# Nanobody designs against a Nocardioides DUF6916 protein

The target is a DUF6916 domain-containing protein from Nocardioides, possibly a single domain of it.

Target sequence: MTEWLTHDDFAGLVGDGFDLVLPDGEVLALTLAQAALSPQVGGAGPDGTPRQQFSLLFHGPVAPVLPQATRTLRHARLGTFETFLVPVGPRGDVMQYEAVYA

Starting nanobody, numbered sequentially along the chain: QVQLVESGGGLVQAGGSLRLSCAASGRTDDLFRMGWFRQAPGKEREIVGAIRLIVGRAYYADSVRGRVTISRDYAQNTVYLQMNSLKPEDTAVYYCAADEDKVIRPEIGREDFDYWGQGTQVTVSS

The predicted pose of the binder on its target:
């Protein structure tokens, strides 16, 4: 059985800290800045209806800038999960990272 | 140590409804996920659904999708399985299971759960 992540899992977590766990065990602190619904729908979701696509925007340290890759994220309440995280450019004193869920 | 006790099983007519309960006791503070499984005679134990306890998010197997709901009572460490539109094919022993690993996996099944109840019989007559 597939254990899905949905927009509703993140909507109440905007402003929360997330740990990005690097391969060497170092932890980079991220903050969830936005969880946005897409007008597009993906495949079947947790209840079997098509899941609405969504995106997450994280803020992290301006340096180092991490290359796009599948990253391990950890949240105290949501748990640990993997997501494909893409750097999308600096904003002020933070680096922005995006994850898109189809 | 975590102990799980199922209740609410019984005989029900096809098309009917039944609510199962699973009471968790012991060291429950570290539980992350609880699930419902079922085993029909001569078949393998299969997942019905699961709930992530902290966020309260439930997930269901395709075979029962739209007919079951998993919910939690935070005050009593109890998880429920509400089953509607029951079919004779739903006849099985239903098991509650629990897990402490705070990891969201692409696929979850029987091997991902550490604690098990003794099961409760559900019989759906035609």
């Amino acid at each position: 059985m597939t254990e899905w992540l949905t927009h509703d899992d993140f909507a109440g977590l905007v402003g929360d800290g997330f740990d990005l766990v690097l391969p060497d065990g170092e932890v980079l602190a991220l903050t969830l800045a936005q969880a946005a619904l897409s007008p597009q729908v993906g495949g079947a979701g947790p209840d079997g209806t098509p899941r609405q696509q969504f995106s997450l925007l994280f803020h992290g340290p301006v340096a180092p800038v991490l290359p796009q890759a599948t990253r391990t994220l950890r949240h105290a309440r949501l748990g640990t999960f993997e997501t494909f995280l893409v750097p999308v450019g600096p904003r002020g004193d933070v680096m922005q990272y995006e994850a898109v869920y189809a | 140590q975590v102990q799980l006790v199922e209740s609410g099983g019984g005989l029900v007519q096809a098309g009917g409804s039944l609510r199962l309960s699973c009471a968790a006791s012991g060291r429950t503070d570290d539980l992350f996920r609880m699930g419902w499984f079922r085993q029909a005679p001569g078949k393998e134990r299969e997942i019905v659904g699961a709930i992530r306890l902290i966020v309260g998010r439930a997930y269901y197997a395709d075979s029962v999708r739209g007919r079951v709901t998993i919910s939690r009572d935070y005050a009593q460490n109890t998880v429920y399985l509400q089953m509607n539109s029951l079919k004779p094919e739903d006849t099985a022993v239903y098991y509650c299971a629990a897990d402490e690993d705070k990891v969201i996996r692409p696929e979850i099944g029987r091997e991902d759960f550490d604690y098990w109840g003794q099961g409760t019989q559900v019989t759906v007559s035609s």

Nothing here is measured: every structure and every effect on binding comes from computational prediction.

## CDR3 against target Thr80 and the N-terminus

Design 1 introduces V103Q and P106T into the nanobody's CDR3, where Val103 only grazes target Glu3 and Thr80, and Pro106 grazes target Met1 to Glu3. The pair is predicted to strengthen binding. Gln103 packs against target Thr80 and hydrogen-bonds to its backbone, while Thr106 stays marginal and binder Lys102 loses a hydrogen bond to Thr80. Glutamine's reach and polar tip may explain the gain, though neither substitution is tested alone. Both enter the running best.

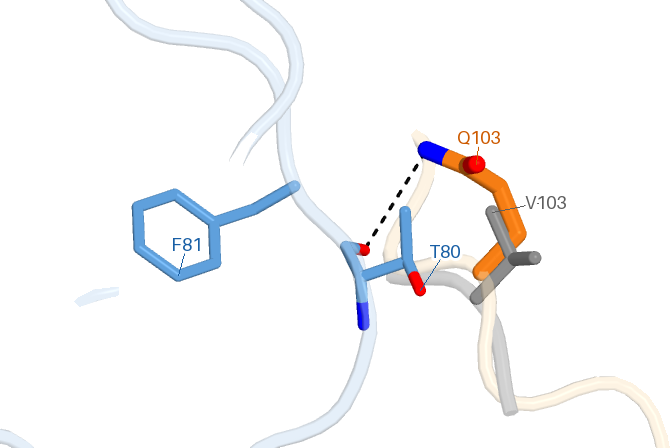
V103Q beside target Thr80 and Phe81, with the old side chain gray, the new one orange and target residues blue. Each close-up shows one of several predicted models, with close polar atoms joined by dashes; only those that persist from model to model count as bonds in the text.

Design 2 makes K102Y and R105S. Both original residues bond through their backbones, Lys102 to target Thr80 and Arg105 to target Glu3. According to the model, the substitutions sharply decrease binding relative to the running best. No reliable complex emerges, so the cause is uncertain. Losing two positive charges near an acidic surface could matter, as could the change in shape.

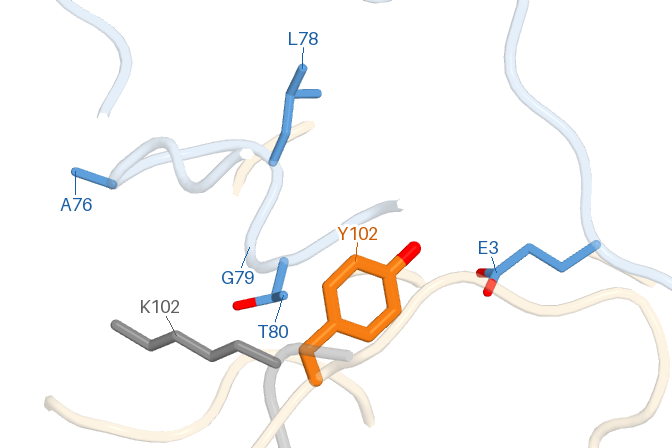
K102Y with target Glu3, Ala76 and Leu78 to Thr80.

Design 3 pairs K102R with T106I, replacing the lysine that pairs with the target Thr80 backbone and a threonine that hardly meets the target. It would seem that predicted affinity stays about where it was. Arg102 keeps the pairing and reaches the backbone of target Ala76, and Ile106 pairs its backbone with target Glu3. These extra bonds bring no evident benefit, and the running best stands.

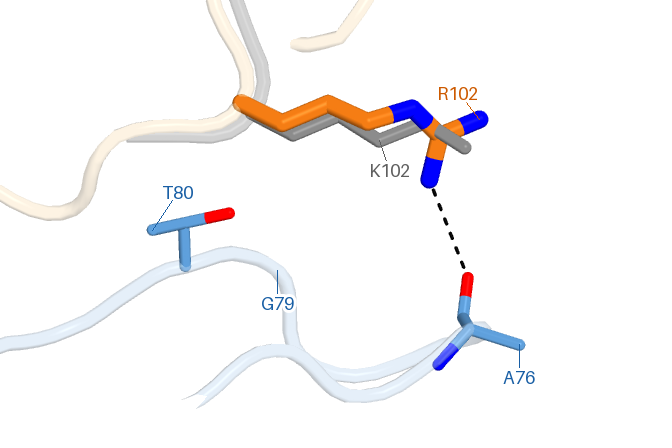
K102R with target Ala76, Gly79 and Thr80.

Design 4 tries K102P and I108Y, at residues whose backbones pair with target Thr80 and Met1 respectively. Should they be adopted, the target is expected to be held far more weakly. The model cannot place this binder with confidence. Proline lacks a backbone NH and could disrupt the pairing at 102, while tyrosine may be too bulky beside Met1.

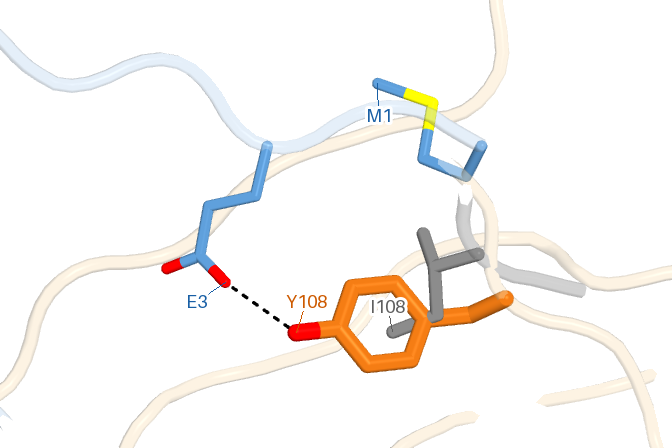
I108Y with target Met1 and Glu3.

Design 5 combines Q103Y and I108F. Gln103 packs and bonds at target Thr80, and Ile108 bonds to the target Met1 backbone. The predicted outcome, against the running best, is a large loss. Again there is no trustworthy pose. An aromatic residue at 108 is shared with design 4, which suggests poor tolerance for rings there, although removing the glutamine could also be responsible.

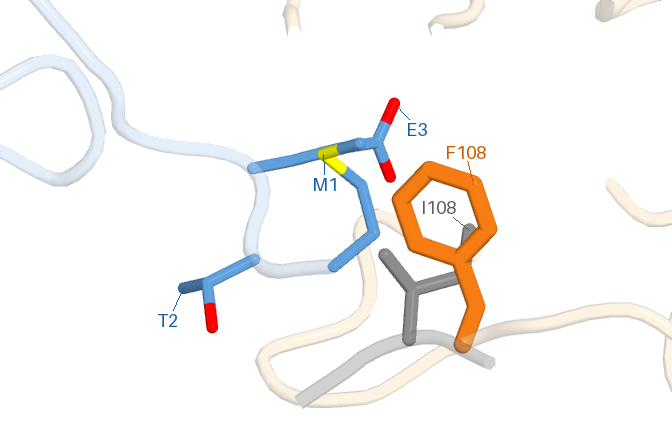
I108F with target Met1, Thr2 and Glu3.

## The target's Arg77 loop and N-terminal backbone

Design 6 makes I54L in CDR2 and R105Y in CDR3. Ile54 rests against target Arg77, and the Arg105 backbone bonds to target Glu3. The substitutions weaken predicted binding. Leu54 still meets Arg77 and Tyr105 bonds to Glu3 through its backbone, but binder Ile104 loses its packing on target Leu5. A subtly poorer fit or the lost positive charge may account for the decline.

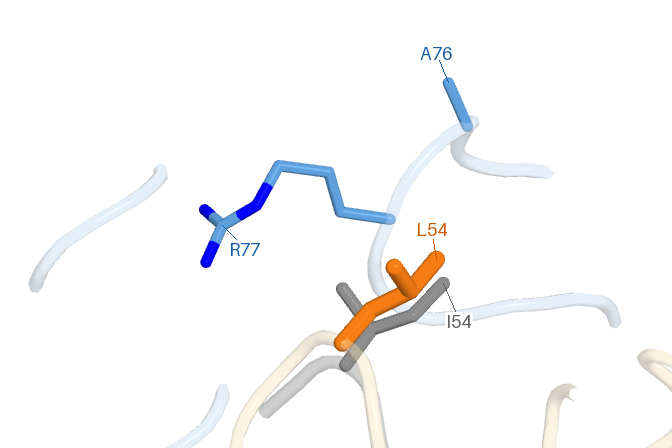
I54L with target Ala76 and Arg77.

Design 7 carries R105S and E107R. Arg105 bonds to target Glu3, and Glu107 to the backbone of target Met1. According to the model, binding decreases greatly, and no dependable arrangement of the two proteins is found. Ser105 also appears in design 2, so a long side chain may help support this loop even though its bonds to the target use the backbone. The charge reversal at 107 is another candidate.

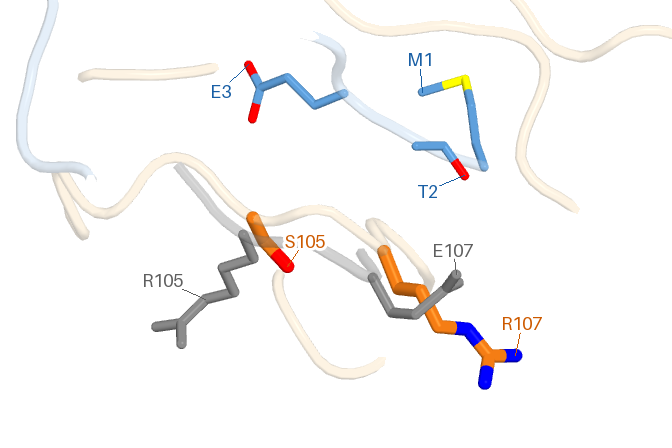
R105S and E107R with target Met1, Thr2 and Glu3.

Design 8 joins I54L to E107M, changing the residue against target Arg77 and the glutamate bonded to the target Met1 backbone. It would seem from the prediction that affinity ends up lower. Leu54 keeps its Arg77 contact, whereas Met107 merely brushes target Met1 and Thr2. The missing hydrogen bond is a possible cause, but so is Leu54, which is shared with design 6.

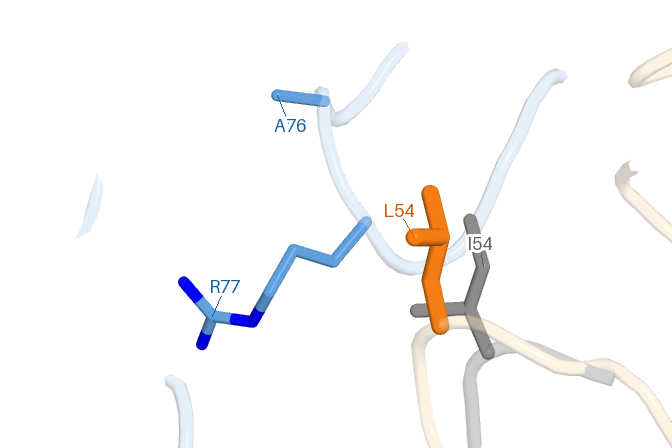
I54L beside target Ala76 and Arg77.

Design 9 introduces F32L in CDR1 and I54F in CDR2. Phe32 lies against target Leu78 and Gly79, next to the contact between binder Ile54 and target Arg77. Should this pair be adopted, the modelled hold on the target will be much weaker. With no credible pose to inspect, one can only suspect that a ring at 54 crowds the Arg77 loop. The running best remains design 1.

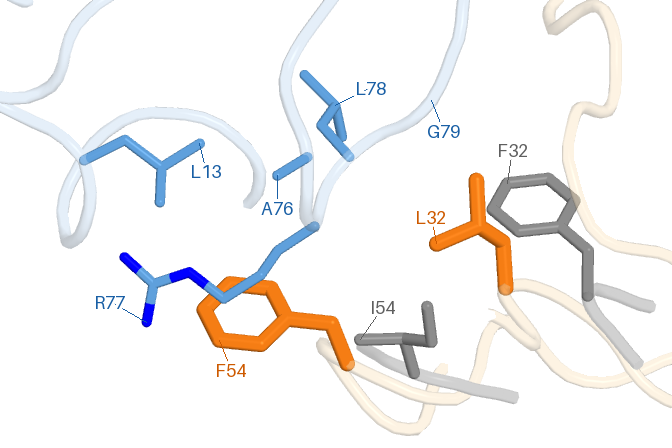
F32L and I54F with target Leu13 and Ala76 to Gly79.

## CDR2 and the target's acidic residues

Design 10 makes R52Q and I104D. Arg52 forms salt bridges with target Glu3 and Asp9 and bonds to the target Trp4 backbone. Ile104 packs against target Glu3, Leu5 and Phe81 and pairs with the Thr80 backbone. The computed outcome, compared with the running best, is a heavy loss, with no convincing complex. The pair removes a positive charge facing acidic residues and puts a carboxylate into a largely hydrophobic site, and either could be costly.

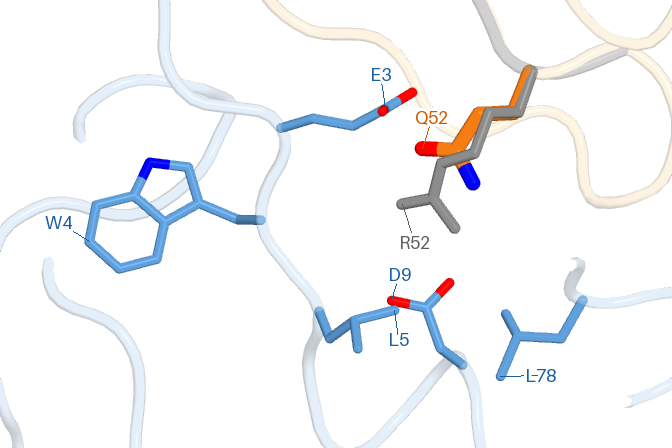
R52Q laid onto the earlier design's pose, with target Glu3, Trp4, Leu5, Asp9 and Leu78.

Design 11 tries R57T and I108F. Arg57 makes a salt bridge with target Asp9, and Ile108 pairs with the target Met1 backbone. Together they are predicted to weaken binding severely. The model settles on no clear binding mode. Threonine cannot make the salt bridge, but Phe108 also accompanies the large loss in design 5, so this says little about position 57 alone.

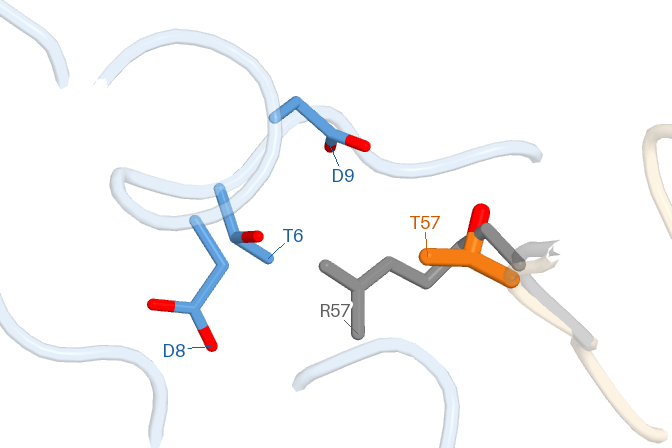
R57T laid onto the earlier design's pose, with target Thr6, Asp8 and Asp9.

Design 12 combines R57K and K102M, changing the arginine that bridges to target Asp9 and the lysine paired with the target Thr80 backbone. According to the model, the substitutions increase binding. Lys57 forms salt bridges with target Asp8 and Asp9, packs on Asp9 and hydrogen-bonds to Thr6. Met102 keeps the backbone pairing and adds packing on target Gly79.

Elsewhere, binder Arg52 gives up its salt bridge to target Glu3 and bonds to the Leu78 backbone. Binder Gln103 reaches target Glu82, and binder Glu107 lets go of Met1. Lysine's compact charged tip probably suits the acidic patch, and position 102 appears not to need a charge. Both substitutions are carried forward in the new running best.

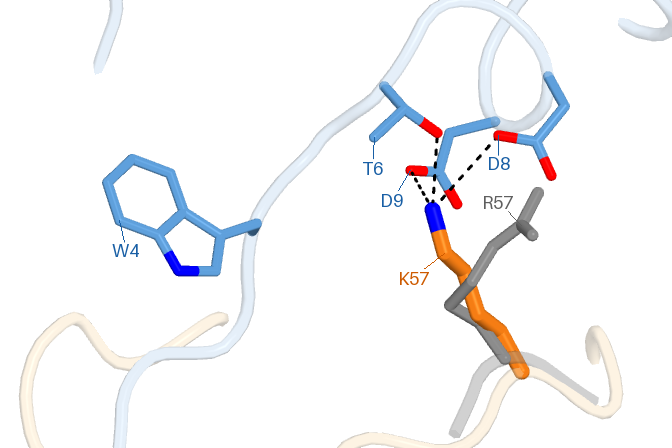
R57K with target Trp4, Thr6, Asp8 and Asp9.

Design 13 makes I54V and Y59L. Ile54 touches target Arg77, while Tyr59 covers target Met1, Glu3 and Trp4 and bonds to the Trp4 backbone. It would seem that this leaves predicted affinity lower. Val54 still touches Arg77, but Leu59 retains only Met1 and Glu3. Bonds shift around the interface, with binder Arg52 returning to target Glu3 and binder Gln103 leaving target Glu82. Losing tyrosine's reach to Trp4 is a plausible cause, though the smaller residue at 54 may contribute.

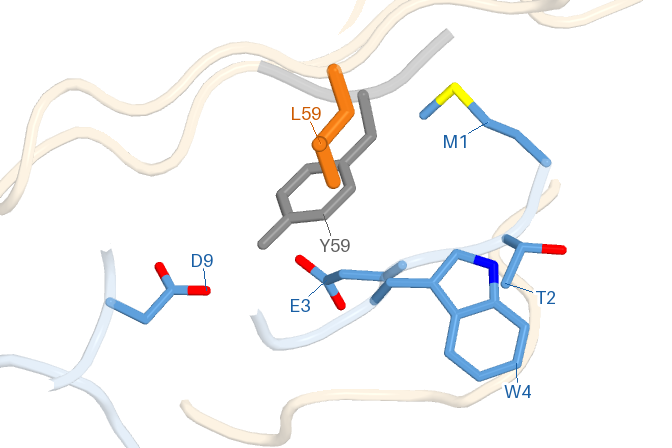
Y59L with target Met1 to Trp4 and Asp9.

Design 14 introduces R52Y and Y59F. Arg52 engages target Asp9 and the Leu78 backbone, and Tyr59 packs along the target's N-terminus and bonds to Trp4. Should these be adopted, the target is predicted to be held much more weakly. No pose can be trusted. As in design 10, position 52 loses its charge, and here the loss of the Tyr59 hydroxyl may compound the effect.

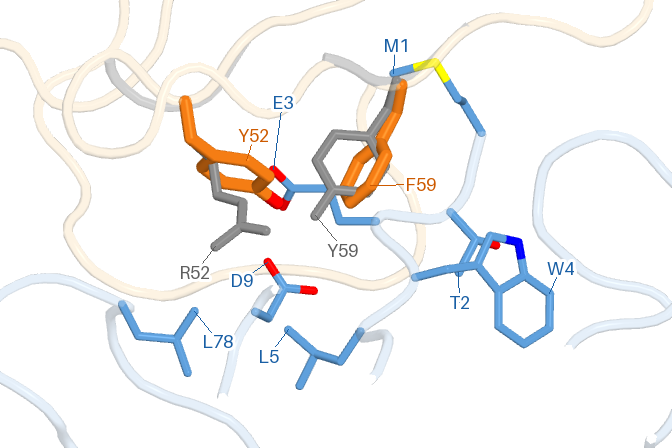
Y59F and R52Y laid onto the earlier design's pose, with target Met1 to Leu5, Asp9 and Leu78.

## Around target Met1, Glu3 and Leu78

Design 15 pairs T106V with I108P. The Thr106 backbone now bonds to target Thr2, and Ile108 both packs on target Met1 and pairs with its backbone. Measured against the running best in the model, the outcome is a large predicted loss, without a reliable complex. Proline is the likelier culprit, since it constrains the backbone and cannot donate a hydrogen bond, while the valine-like Ile106 is tolerated in design 3.

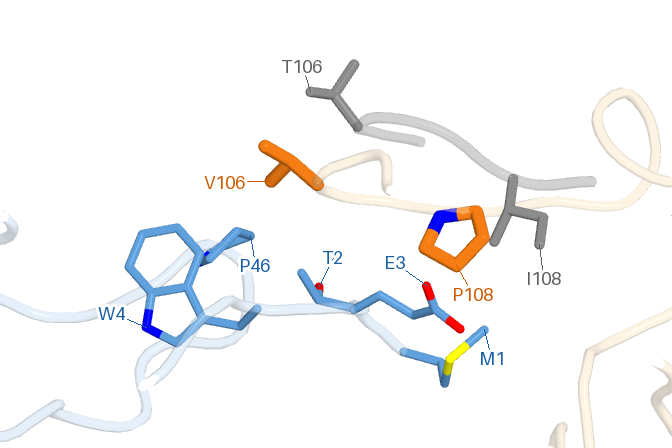
T106V and I108P with target Met1 to Trp4 and Pro46.

Design 16 makes A50F and R52K in CDR2. Ala50 scarcely reaches target Met1, and Arg52 engages target Asp9 and the Leu78 backbone. The pair leaves predicted binding essentially unchanged. Phe50 packs on target Met1 and Glu3, but Lys52 only skims Glu3 and Leu5. Binder Tyr59 loses packing on Met1 and Trp4, and binder Lys57 loses its bond to target Thr6. The new packing may offset these losses, and neither substitution is kept.

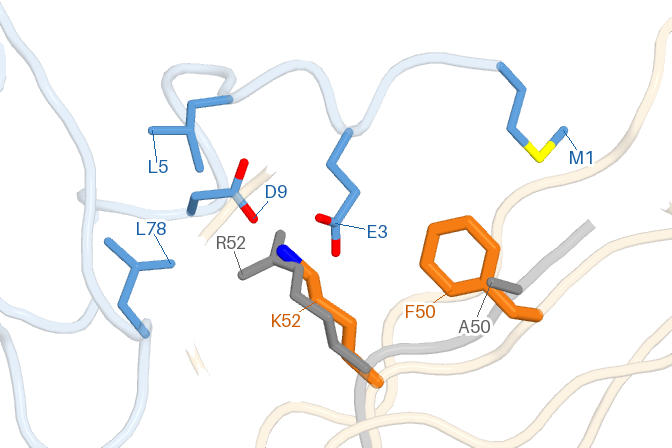
R52K and A50F with target Met1, Glu3, Leu5, Asp9 and Leu78.

Design 17 combines F32T and R105K. Phe32 packs against target Leu78 and Gly79, and Arg105 bonds to target Glu3 through its backbone. According to the model, the substitutions increase binding. Thr32 makes no persistent contact, and Lys105 preserves the bonds to Glu3.

Binder Ile104 trades target Leu5 for Leu78, and binder Arg52 packs on target Glu3. The hydrogen bond to the target Trp4 backbone passes from binder Tyr59 to Lys57. Removing the ring at 32 may let neighboring residues settle, but the contacts do not clearly explain the gain. Both substitutions join the running best.

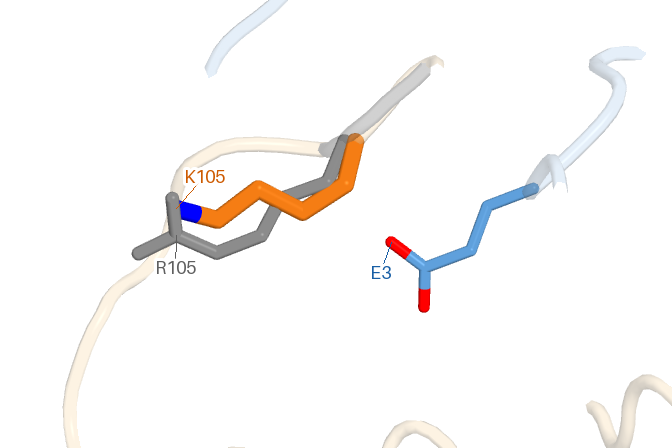
R105K beside target Glu3.

## The whole interface

Design 17 is the best overall, with a confidently modelled interface and predicted binding far stronger than that of the starting nanobody. It carries F32T, R57K, K102M, V103Q, R105K and P106T.

Final sequence: QVQLVESGGGLVQAGGSLRLSCAASGRTDDLTRMGWFRQAPGKEREIVGAIRLIVGKAYYADSVRGRVTISRDYAQNTVYLQMNSLKPEDTAVYYCAADEDMQIKTEIGREDFDYWGQGTQVTVSS

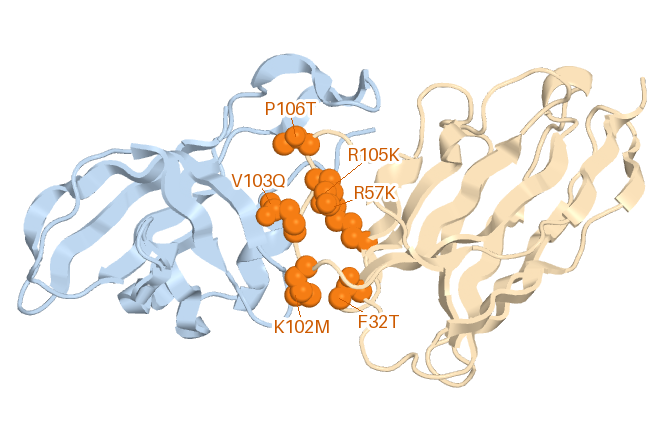
The final complex, with the target pale blue, the binder pale orange and side chains that differ from the start as orange spheres.

The predictions favor a CDR3 whose backbone pairs with two stretches of the target: binder 102 and 104 with Thr80, and binder 105 and 108 with Glu3 and Met1. The preferred side chains are a flexible methionine at 102, glutamine at 103 to reach target Thr80 and Glu82, hydrophobic isoleucines at 104 and 108, and a long, basic residue at 105.

They also favor positive charge facing the target's acidic residues, with binder Arg33 at Glu3, Lys57 at Asp9 and a basic residue at 52. Binder Tyr59 covers the target's N-terminus, and Ile54 meets target Arg77. Framework Ile47 and Arg65 contact target Met1 and Asp47 respectively, though neither is varied. An aromatic residue at binder 32 appears dispensable.

Every design substitutes two residues, so individual warnings remain inferences. The predictions argue against proline at binder 102 or 108, aromatic residues at 108, serine at 105, aspartate at 104, a neutral residue at 52, and replacing Ile54 or Tyr59.